The starting design is a 65-residue minibinder that rests two helices against shikimate kinase from Hyphomicrobiales.

Target sequence: MHVVLVGMMASGKSSIGKVLSKTMNIPFLDIDKEIEFHEKRSIKSIFENSGERYFRKLESKIIIENLKEKKSTVIALGGGAFLNAAVRKNVNEKSISVWLDVNIESIITRVKKNQNRPLVEKKSDEEIKKIYEKRLKYYEMSKIHIDCNKKTKTECAEEIIFKLKNTGINENN

Starting design: DKDEEREVIIDLAFFSSEKIVEELKKQGIELTDDQKDFVLAFIYNLYEEGKYDKDETLEEIKKKI

Predicted starting complex, target first:
């Protein structure tokens, strides 16, 4: 059984995913890192030399191929991957999708904390807000929703594990 | 964290590229797929350098197409 983390940029998919992986004793996979590993080049280089459509097809392919692996894995998706209908269908059919729900004000604060350049002081807040508004309806299609506001990474990971066990318990032993 | 910064830049670049393409279309300029790829890569590099500005980028793209 795969656990697939979805959510906005800066929602904690990588950090919570690593805690979850350690606690469940299963591997962790960051899809953006896997793309770079598979291609032996940076995502920057992919955009420069192969373009957007190549990147999105590669992203979808790598996600779907990893979902076919029998070894259970915690998989963190890039913020936009769950918008793809084929990705979303495969994730929800072959794994337990988990939305890490963080309110937009916290997302904006976290994004600004991770950047110390003038870009953060421009109108990027509005752009991030529009991204959130566009993506929210897709994240809501996840099987498990975790409110990660005012919680530690460990608390979020523990809540995920609790809901995973209750889902299995409720369906049959 | 470096992985979180990369994700932010990717998401912003896709969104801003889409908005530039939409704005050019409103002005009667329809980009080819290759031109859209150029726009994305161009904006990605600007975000990575901390230099992205919508109005400046729009004018730069018009000059290059």
């Amino acid at each position: 059984m795969h656990v697939v983390l979805v959510g906005m940029m800066a929602s904690g998919k990588s950090s919570i995913g690593k805690v979850l992986s350690k606690t469940m004793n299963i591997p962790f996979l960051d899809i953006d890192k896997e793309i770079e590993f598979h291609e032996k080049r940076s995502i920057k280089s992919i955009f420069e030399n192969s373009g957007e459509r190549y990147f999105r097809k590669l992203e979808s392919k790598i996600i779907i191929e990893n979902l076919k692996e029998k070894k259970s894995t915690v998989i963190a998706l890039g913020g936009g991957a769950f918008l793809n209908a084929a990705v979303r269908k495969n994730v929800n059919e072959k794994s337990i999708s988990v939305w890490l729900d963080v309110n937009i004000e916290s997302i904006i604060t976290r994004v600004k904390k991770n950047q110390n350049r003038p870009l953060v002081e421009k109108k990027s807040d509005e752009e991030i807000k529009k991204i959130y508004e566009k993506r929210l309806k897709y994240y809501e299609m996840s099987k498990i929703h975790i409110d990660c506001n005012k919680k530690t990474k460990t608390e979020c990971a523990e809540e995920i594990i609790f809901k995973l066990k209750n889902t299995g318990i409720n369906e049959n032993n | 964290d470096k992985d979180e910064e990369r994700e932010v830049i990717i998401d912003l670049a896709f969104f801003s590229s889409e908005k530039i393409v939409e704005e050019l279309k409103k002005q009667g300029i329809e980009l080819t797929d290759d031109q859209k790829d150029f726009v994305l890569a161009f904006i990605y590099n600007l975000y990575e350098e901390g230099k992205y500005d919508k109005d400046e980028t729009l004018e730069e793209i018009k000059k290059k197409i």

On the binder's first helix, Glu7 and Asp11 pair with target Lys13 and Arg135, Phe14 lies against target Phe47 and Phe55, and Phe15 meets target Ile131. The second helix adds Leu40 and Tyr44 around target Phe47. All structures and binding effects described here are computed, not measured. Residues belong to the binder unless marked as the target's.

## Round 1

Swapping aspartate 1 to phenylalanine, valine 8 to isoleucine, aspartate 37 to asparagine and glutamate 48 to methionine is predicted to be roughly neutral for binding. The larger Ile8 adds contact with target Ala10, while Met48 gives up a salt bridge to target Lys44. Gains and losses may cancel, and the start remains the working design.

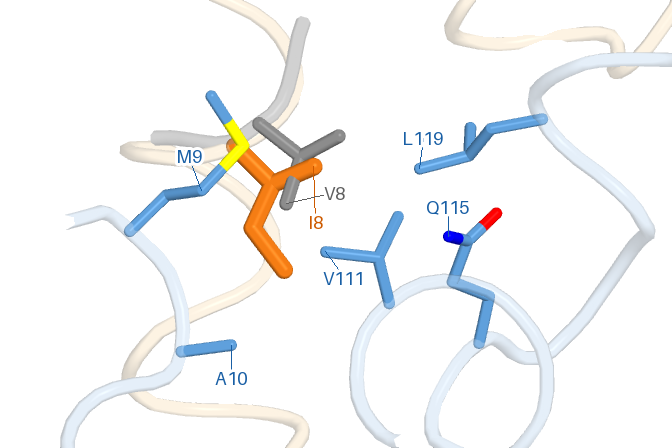
Valine 8 (gray) to isoleucine (orange), with target Met9, Ala10 and Val111 (blue). These views use one predicted model apiece and draw its polar contacts as dashes; a bond that most other predictions lack is treated as absent in the text.

## Round 2

With glutamate 7 to arginine and aspartate 37 to glutamate, the binder is expected to fall far short of the working design. No reliable pose emerges, and both swaps are dropped. Glu7 pairs with target Lys13 and hydrogen-bonds to the target's Gly79 backbone, so charge reversal is a plausible cause.

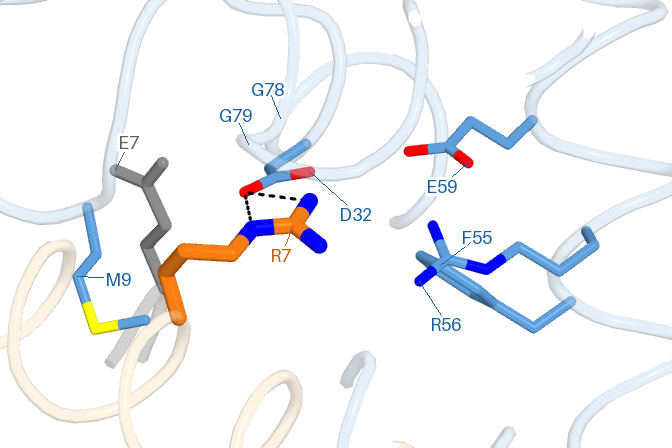
Glutamate 7 to arginine, with target Met9, Asp32 and Gly79.

## Round 3

For the variant with glutamate 5 to arginine, phenylalanine 14 to alanine, phenylalanine 15 to valine and alanine 41 to glutamate, predicted binding strength shrinks sharply. It cannot be placed with confidence and is discarded. Removing both rings probably sacrifices packing against target Phe47, Phe55 and Ile131.

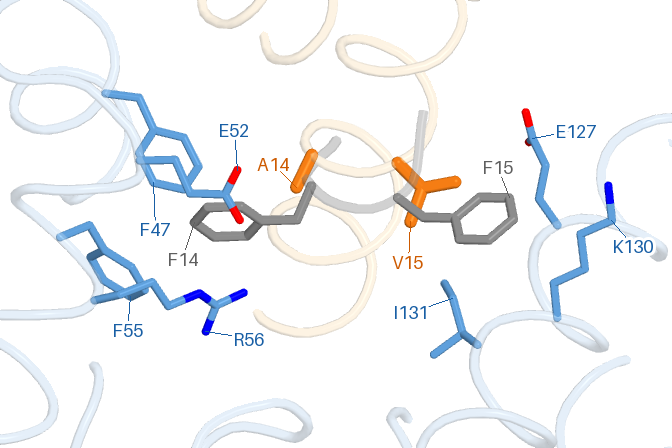
Phenylalanine 14 to alanine and phenylalanine 15 to valine, with target Phe47, Phe55 and Ile131.

## Round 4

Changing phenylalanine 14 to leucine and lysine 19 to glutamate gives a binder modelled to associate more readily. Leu14 keeps the hydrophobic contact with target Phe47 and Phe55. Glu19 turns an idle position into a salt bridge with target Lys130, despite nearby target Glu127. Either swap could be responsible, and both enter the working design.

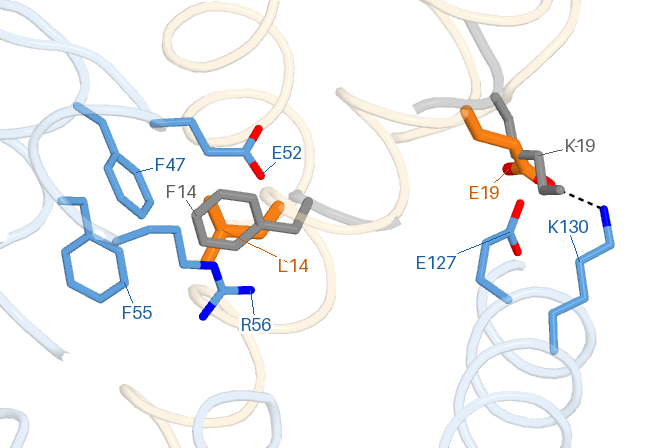
Phenylalanine 14 to leucine and lysine 19 to glutamate, with target Phe47, Phe55 and Lys130.

## Round 5

Relative to the working design, glutamate 4 to tyrosine with leucine 14 to arginine weakens the computed association. Tyr4 gains contact with target Arg110, and Arg14 bridges to target Glu52 and Glu59 but approaches target Arg56. Repulsion there, or the cost of burying a charge, may outweigh the gains. Neither swap is kept.

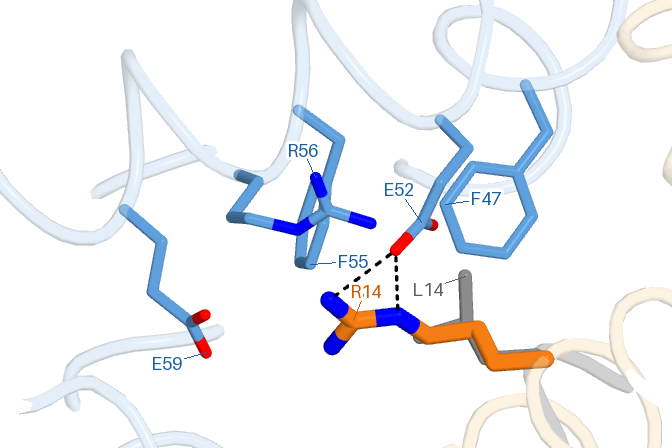
Leucine 14 to arginine, with target Glu52, Arg56 and Glu59.

## Round 6

Swapping aspartate 1 to serine, isoleucine 10 to threonine and glutamate 49 to lysine is predicted to benefit binding. The smaller, more polar Thr10 keeps target Phe47 but leaves target Ile43, while positions 1 and 49 lose only glancing contacts. These contacts do not explain the gain. All three swaps carry forward.

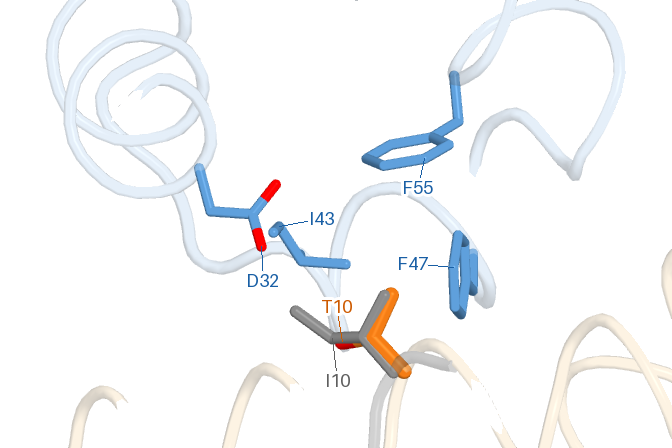
Isoleucine 10 to threonine, with target Asp32, Ile43 and Phe47.

## Round 7

Carrying valine 8 to proline, aspartate 11 to glutamate, glutamate 48 to isoleucine and aspartate 53 to tyrosine, the binder is expected to underperform badly. It finds no convincing pose and is set aside. Proline may distort the first helix, while the other swaps disturb or remove salt bridges to target Arg135, Lys44 and Lys123.

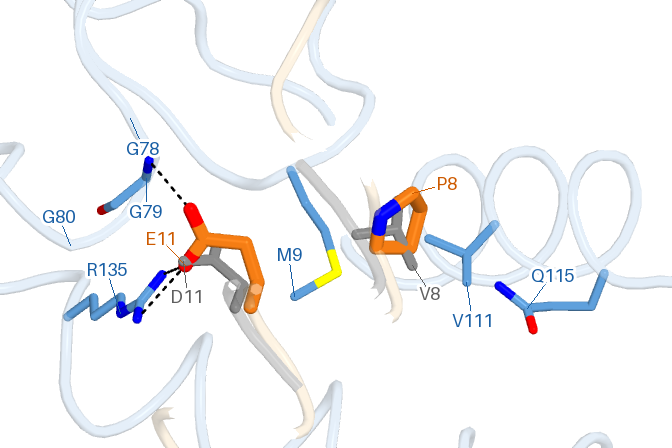
Aspartate 11 to glutamate and valine 8 to proline, with target Met9, Val111 and Arg135.

## Round 8

With leucine 14 to histidine, glutamate 23 to isoleucine, leucine 40 to threonine and glutamate 48 to serine, predicted binding strength grows. Where both leucines merely lean on target Glu52, His14 and Thr40 hydrogen-bond to it, which plausibly suits a carboxylate better. Ser48 trades the salt bridge with target Lys44 for a backbone hydrogen bond to target Arg117, and Ile23 makes no lasting contact. All four join the working design.

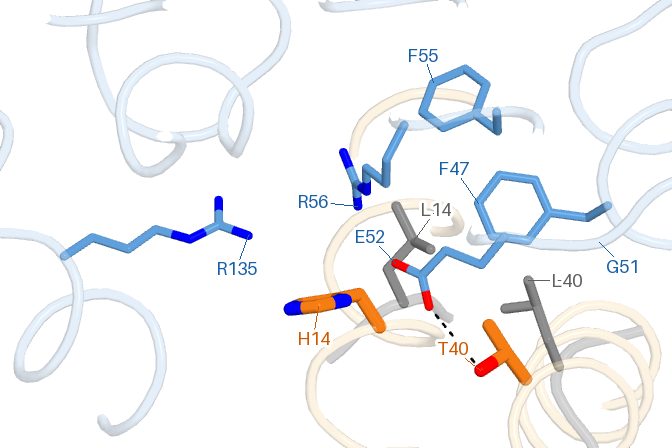
Leucine 14 to histidine and leucine 40 to threonine, with target Phe47 and Glu52.

## Round 9

Changing glutamate 4 to glutamine, tyrosine 44 to phenylalanine and aspartate 53 to tyrosine gives a binder modelled to associate about as readily. Gln4 still hydrogen-bonds to target Asn114, and Phe44 still covers target Lys44 and Phe47, suggesting the hydroxyl is dispensable. The salt bridge to target Lys123 disappears without evident net cost. The working design is unchanged.

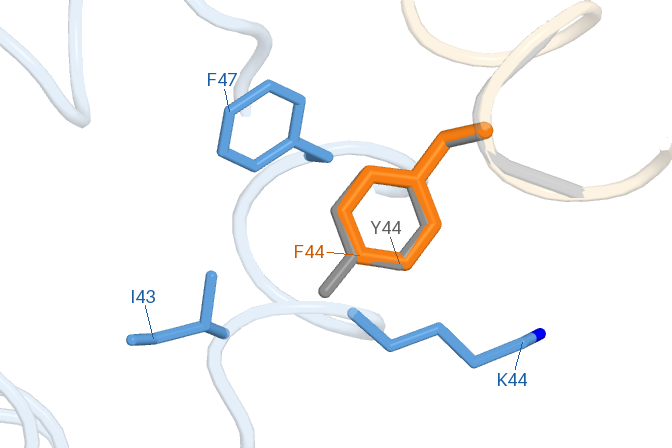
Tyrosine 44 to phenylalanine, with target Ile43, Lys44 and Phe47.

## Round 10

Relative to the working design, phenylalanine 15 to isoleucine with threonine 40 to tyrosine greatly weakens the computed association. Ile15 no longer reaches target Glu127, and the bulky Tyr40 loses the hydrogen bond to target Glu52. Either loss could matter, and both swaps are rejected.

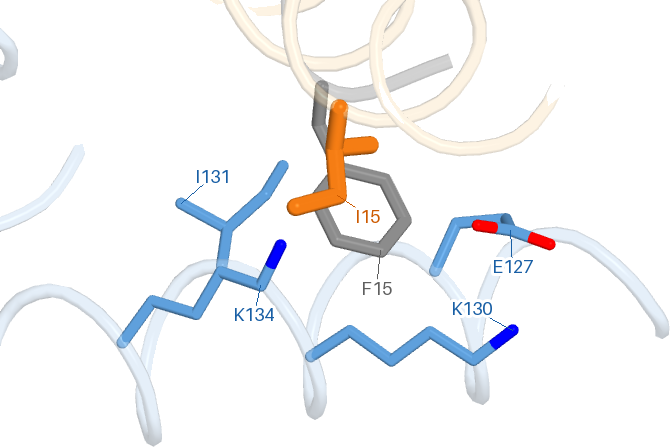
Phenylalanine 15 to isoleucine, with target Glu127, Lys130, Ile131 and Lys134.

## Round 11

Swapping glutamate 4 to histidine, arginine 6 to glutamine and glutamate 7 to aspartate is predicted to be highly detrimental. His4 loses the hydrogen bond to target Asn114, and Gln6 reduces the salt bridge with target Glu36 to a hydrogen bond. The shorter Asp7 keeps its partners but sits near target Asp32, which may repel it. None is retained.

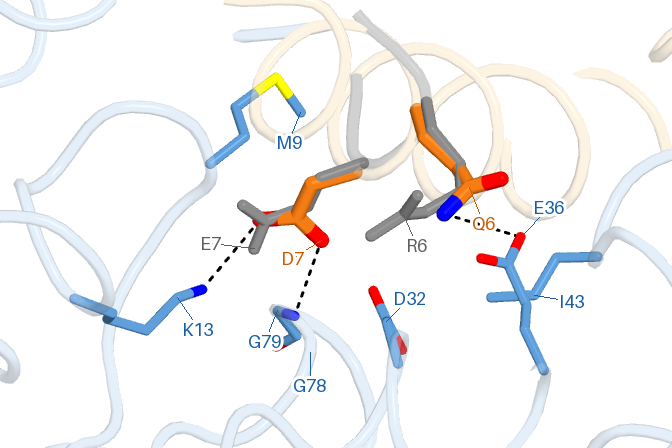
Glutamate 7 to aspartate and arginine 6 to glutamine, with target Lys13, Asp32 and Glu36.

## Round 12

With aspartate 3 to glutamate, glutamate 7 to aspartate, tyrosine 44 to leucine and lysine 49 to arginine, the binder is expected to trail far behind the working design. The swapped positions keep their partners, but Glu3 and Asp7 approach target Asp30 and Asp32, respectively. Repulsion at Asp7 is again suspect, although the swap is not tested alone. The variant is dropped.

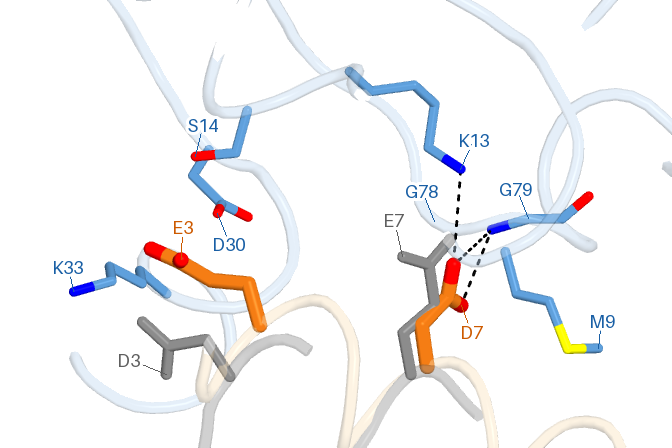
Glutamate 7 to aspartate and aspartate 3 to glutamate, with target Lys13, Asp30 and Lys33.

## Round 13

For arginine 6 to leucine, phenylalanine 15 to methionine, alanine 41 to aspartate and lysine 51 to glutamine, predicted binding strength falls steeply. The pose is uncertain, and the swaps are discarded. Possible causes include losing the ring at 15, losing the salt bridge to target Glu36, and placing an acid near target Glu48.

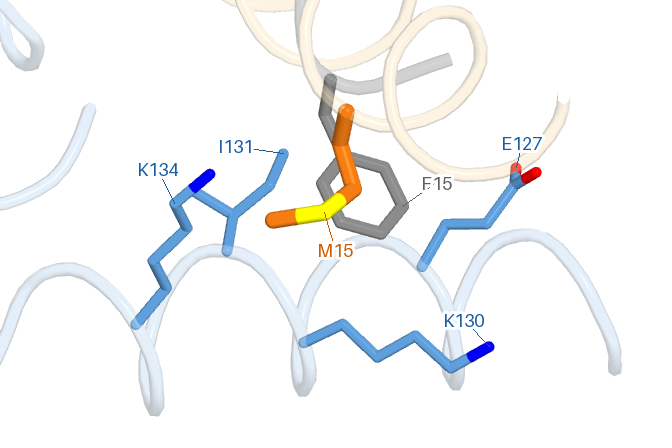
Phenylalanine 15 to methionine, with target Glu127, Lys130 and Ile131.

## Round 14

Changing threonine 40 to histidine, alanine 41 to histidine, lysine 51 to glutamate and aspartate 53 to tyrosine gives a binder modelled to associate less readily. His40 forfeits the hydrogen bond to target Glu52, and Tyr53 the salt bridge to target Lys123. Since Tyr53 is tolerated in round 9, the former loss seems likelier to matter. The working design stands.

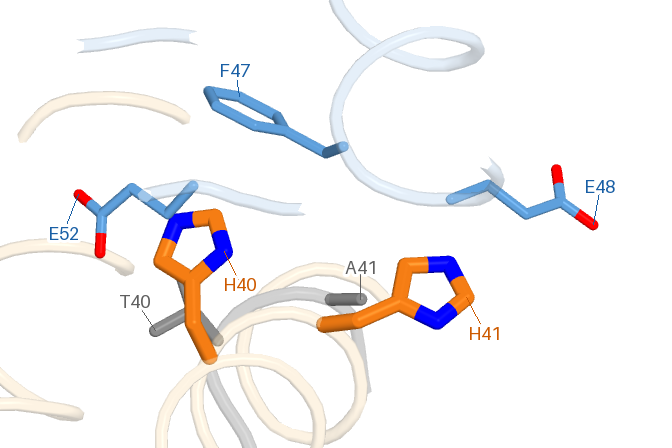
Threonine 40 to histidine and alanine 41 to histidine, with target Phe47, Glu48 and Glu52.

## Round 15

Together, arginine 6 to glutamate, aspartate 33 to proline and aspartate 34 to lysine weaken the computed association. Glu6 faces target Glu36 with a like charge in place of a salt bridge, and positions 33 and 34 both lose bridges to target Arg53. Poorer charge matching is the likely cause, and none carries forward.

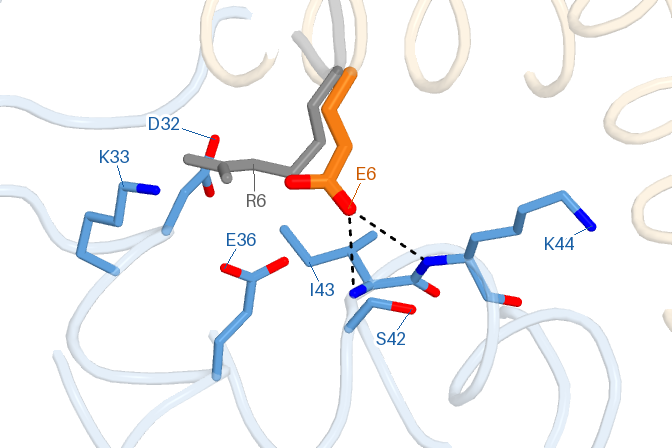
Arginine 6 to glutamate, with target Glu36 and Ile43.

## Round 16

Swapping glutamate 4 to aspartate, arginine 6 to isoleucine, phenylalanine 15 to lysine and aspartate 33 to serine is predicted to harm binding severely. No dependable pose results, and the variant is rejected. It removes charges that pair with target Glu36 and Arg53, and Lys15 would probably be repelled by target Lys130 and Lys134.

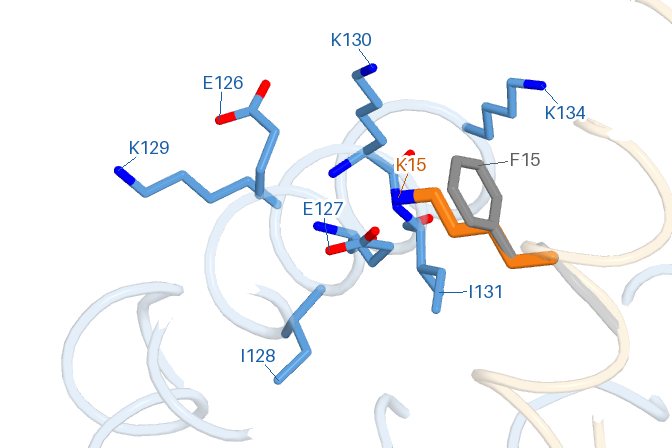
Phenylalanine 15 to lysine, laid onto the earlier design's pose, with target Lys130, Ile131 and Lys134.

## The final design

The best design is that of round 8, which includes the swaps from rounds 4 and 6 and is predicted to bind far better than the start.

Final design: SKDEEREVITDLAHFSSEEIVEILKKQGIELTDDQKDFVTAFIYNLYSKGKYDKDETLEEIKKKI

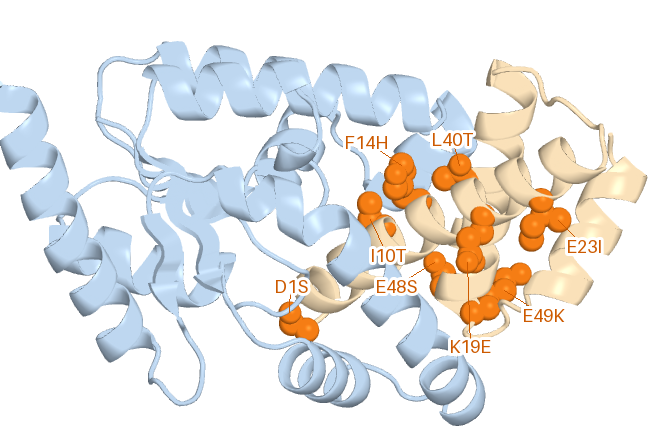
The final complex, with the target pale blue, the binder pale orange and side chains that differ from the start as orange spheres.

Because swaps always come in groups, individual preferences remain inferences. The predictions favor a first helix that matches the target's charges: arginine at 6 for target Glu36, glutamate at 7 for target Lys13, aspartate at 11 for target Arg135 and glutamate at 19 for target Lys130. On the second helix, acids at 33, 34 and 37 complement target Arg53.

They also favor phenylalanine at 15 against target Ile131, threonine at 10 and an aromatic ring at 44 against target Phe47, and histidine at 14 with threonine at 40 as hydrogen-bond partners for target Glu52. They disfavor shortening or reversing the acid at 7, removing the positive charge at 6 or the ring at 15, bulky rings at 40, and proline within the first helix.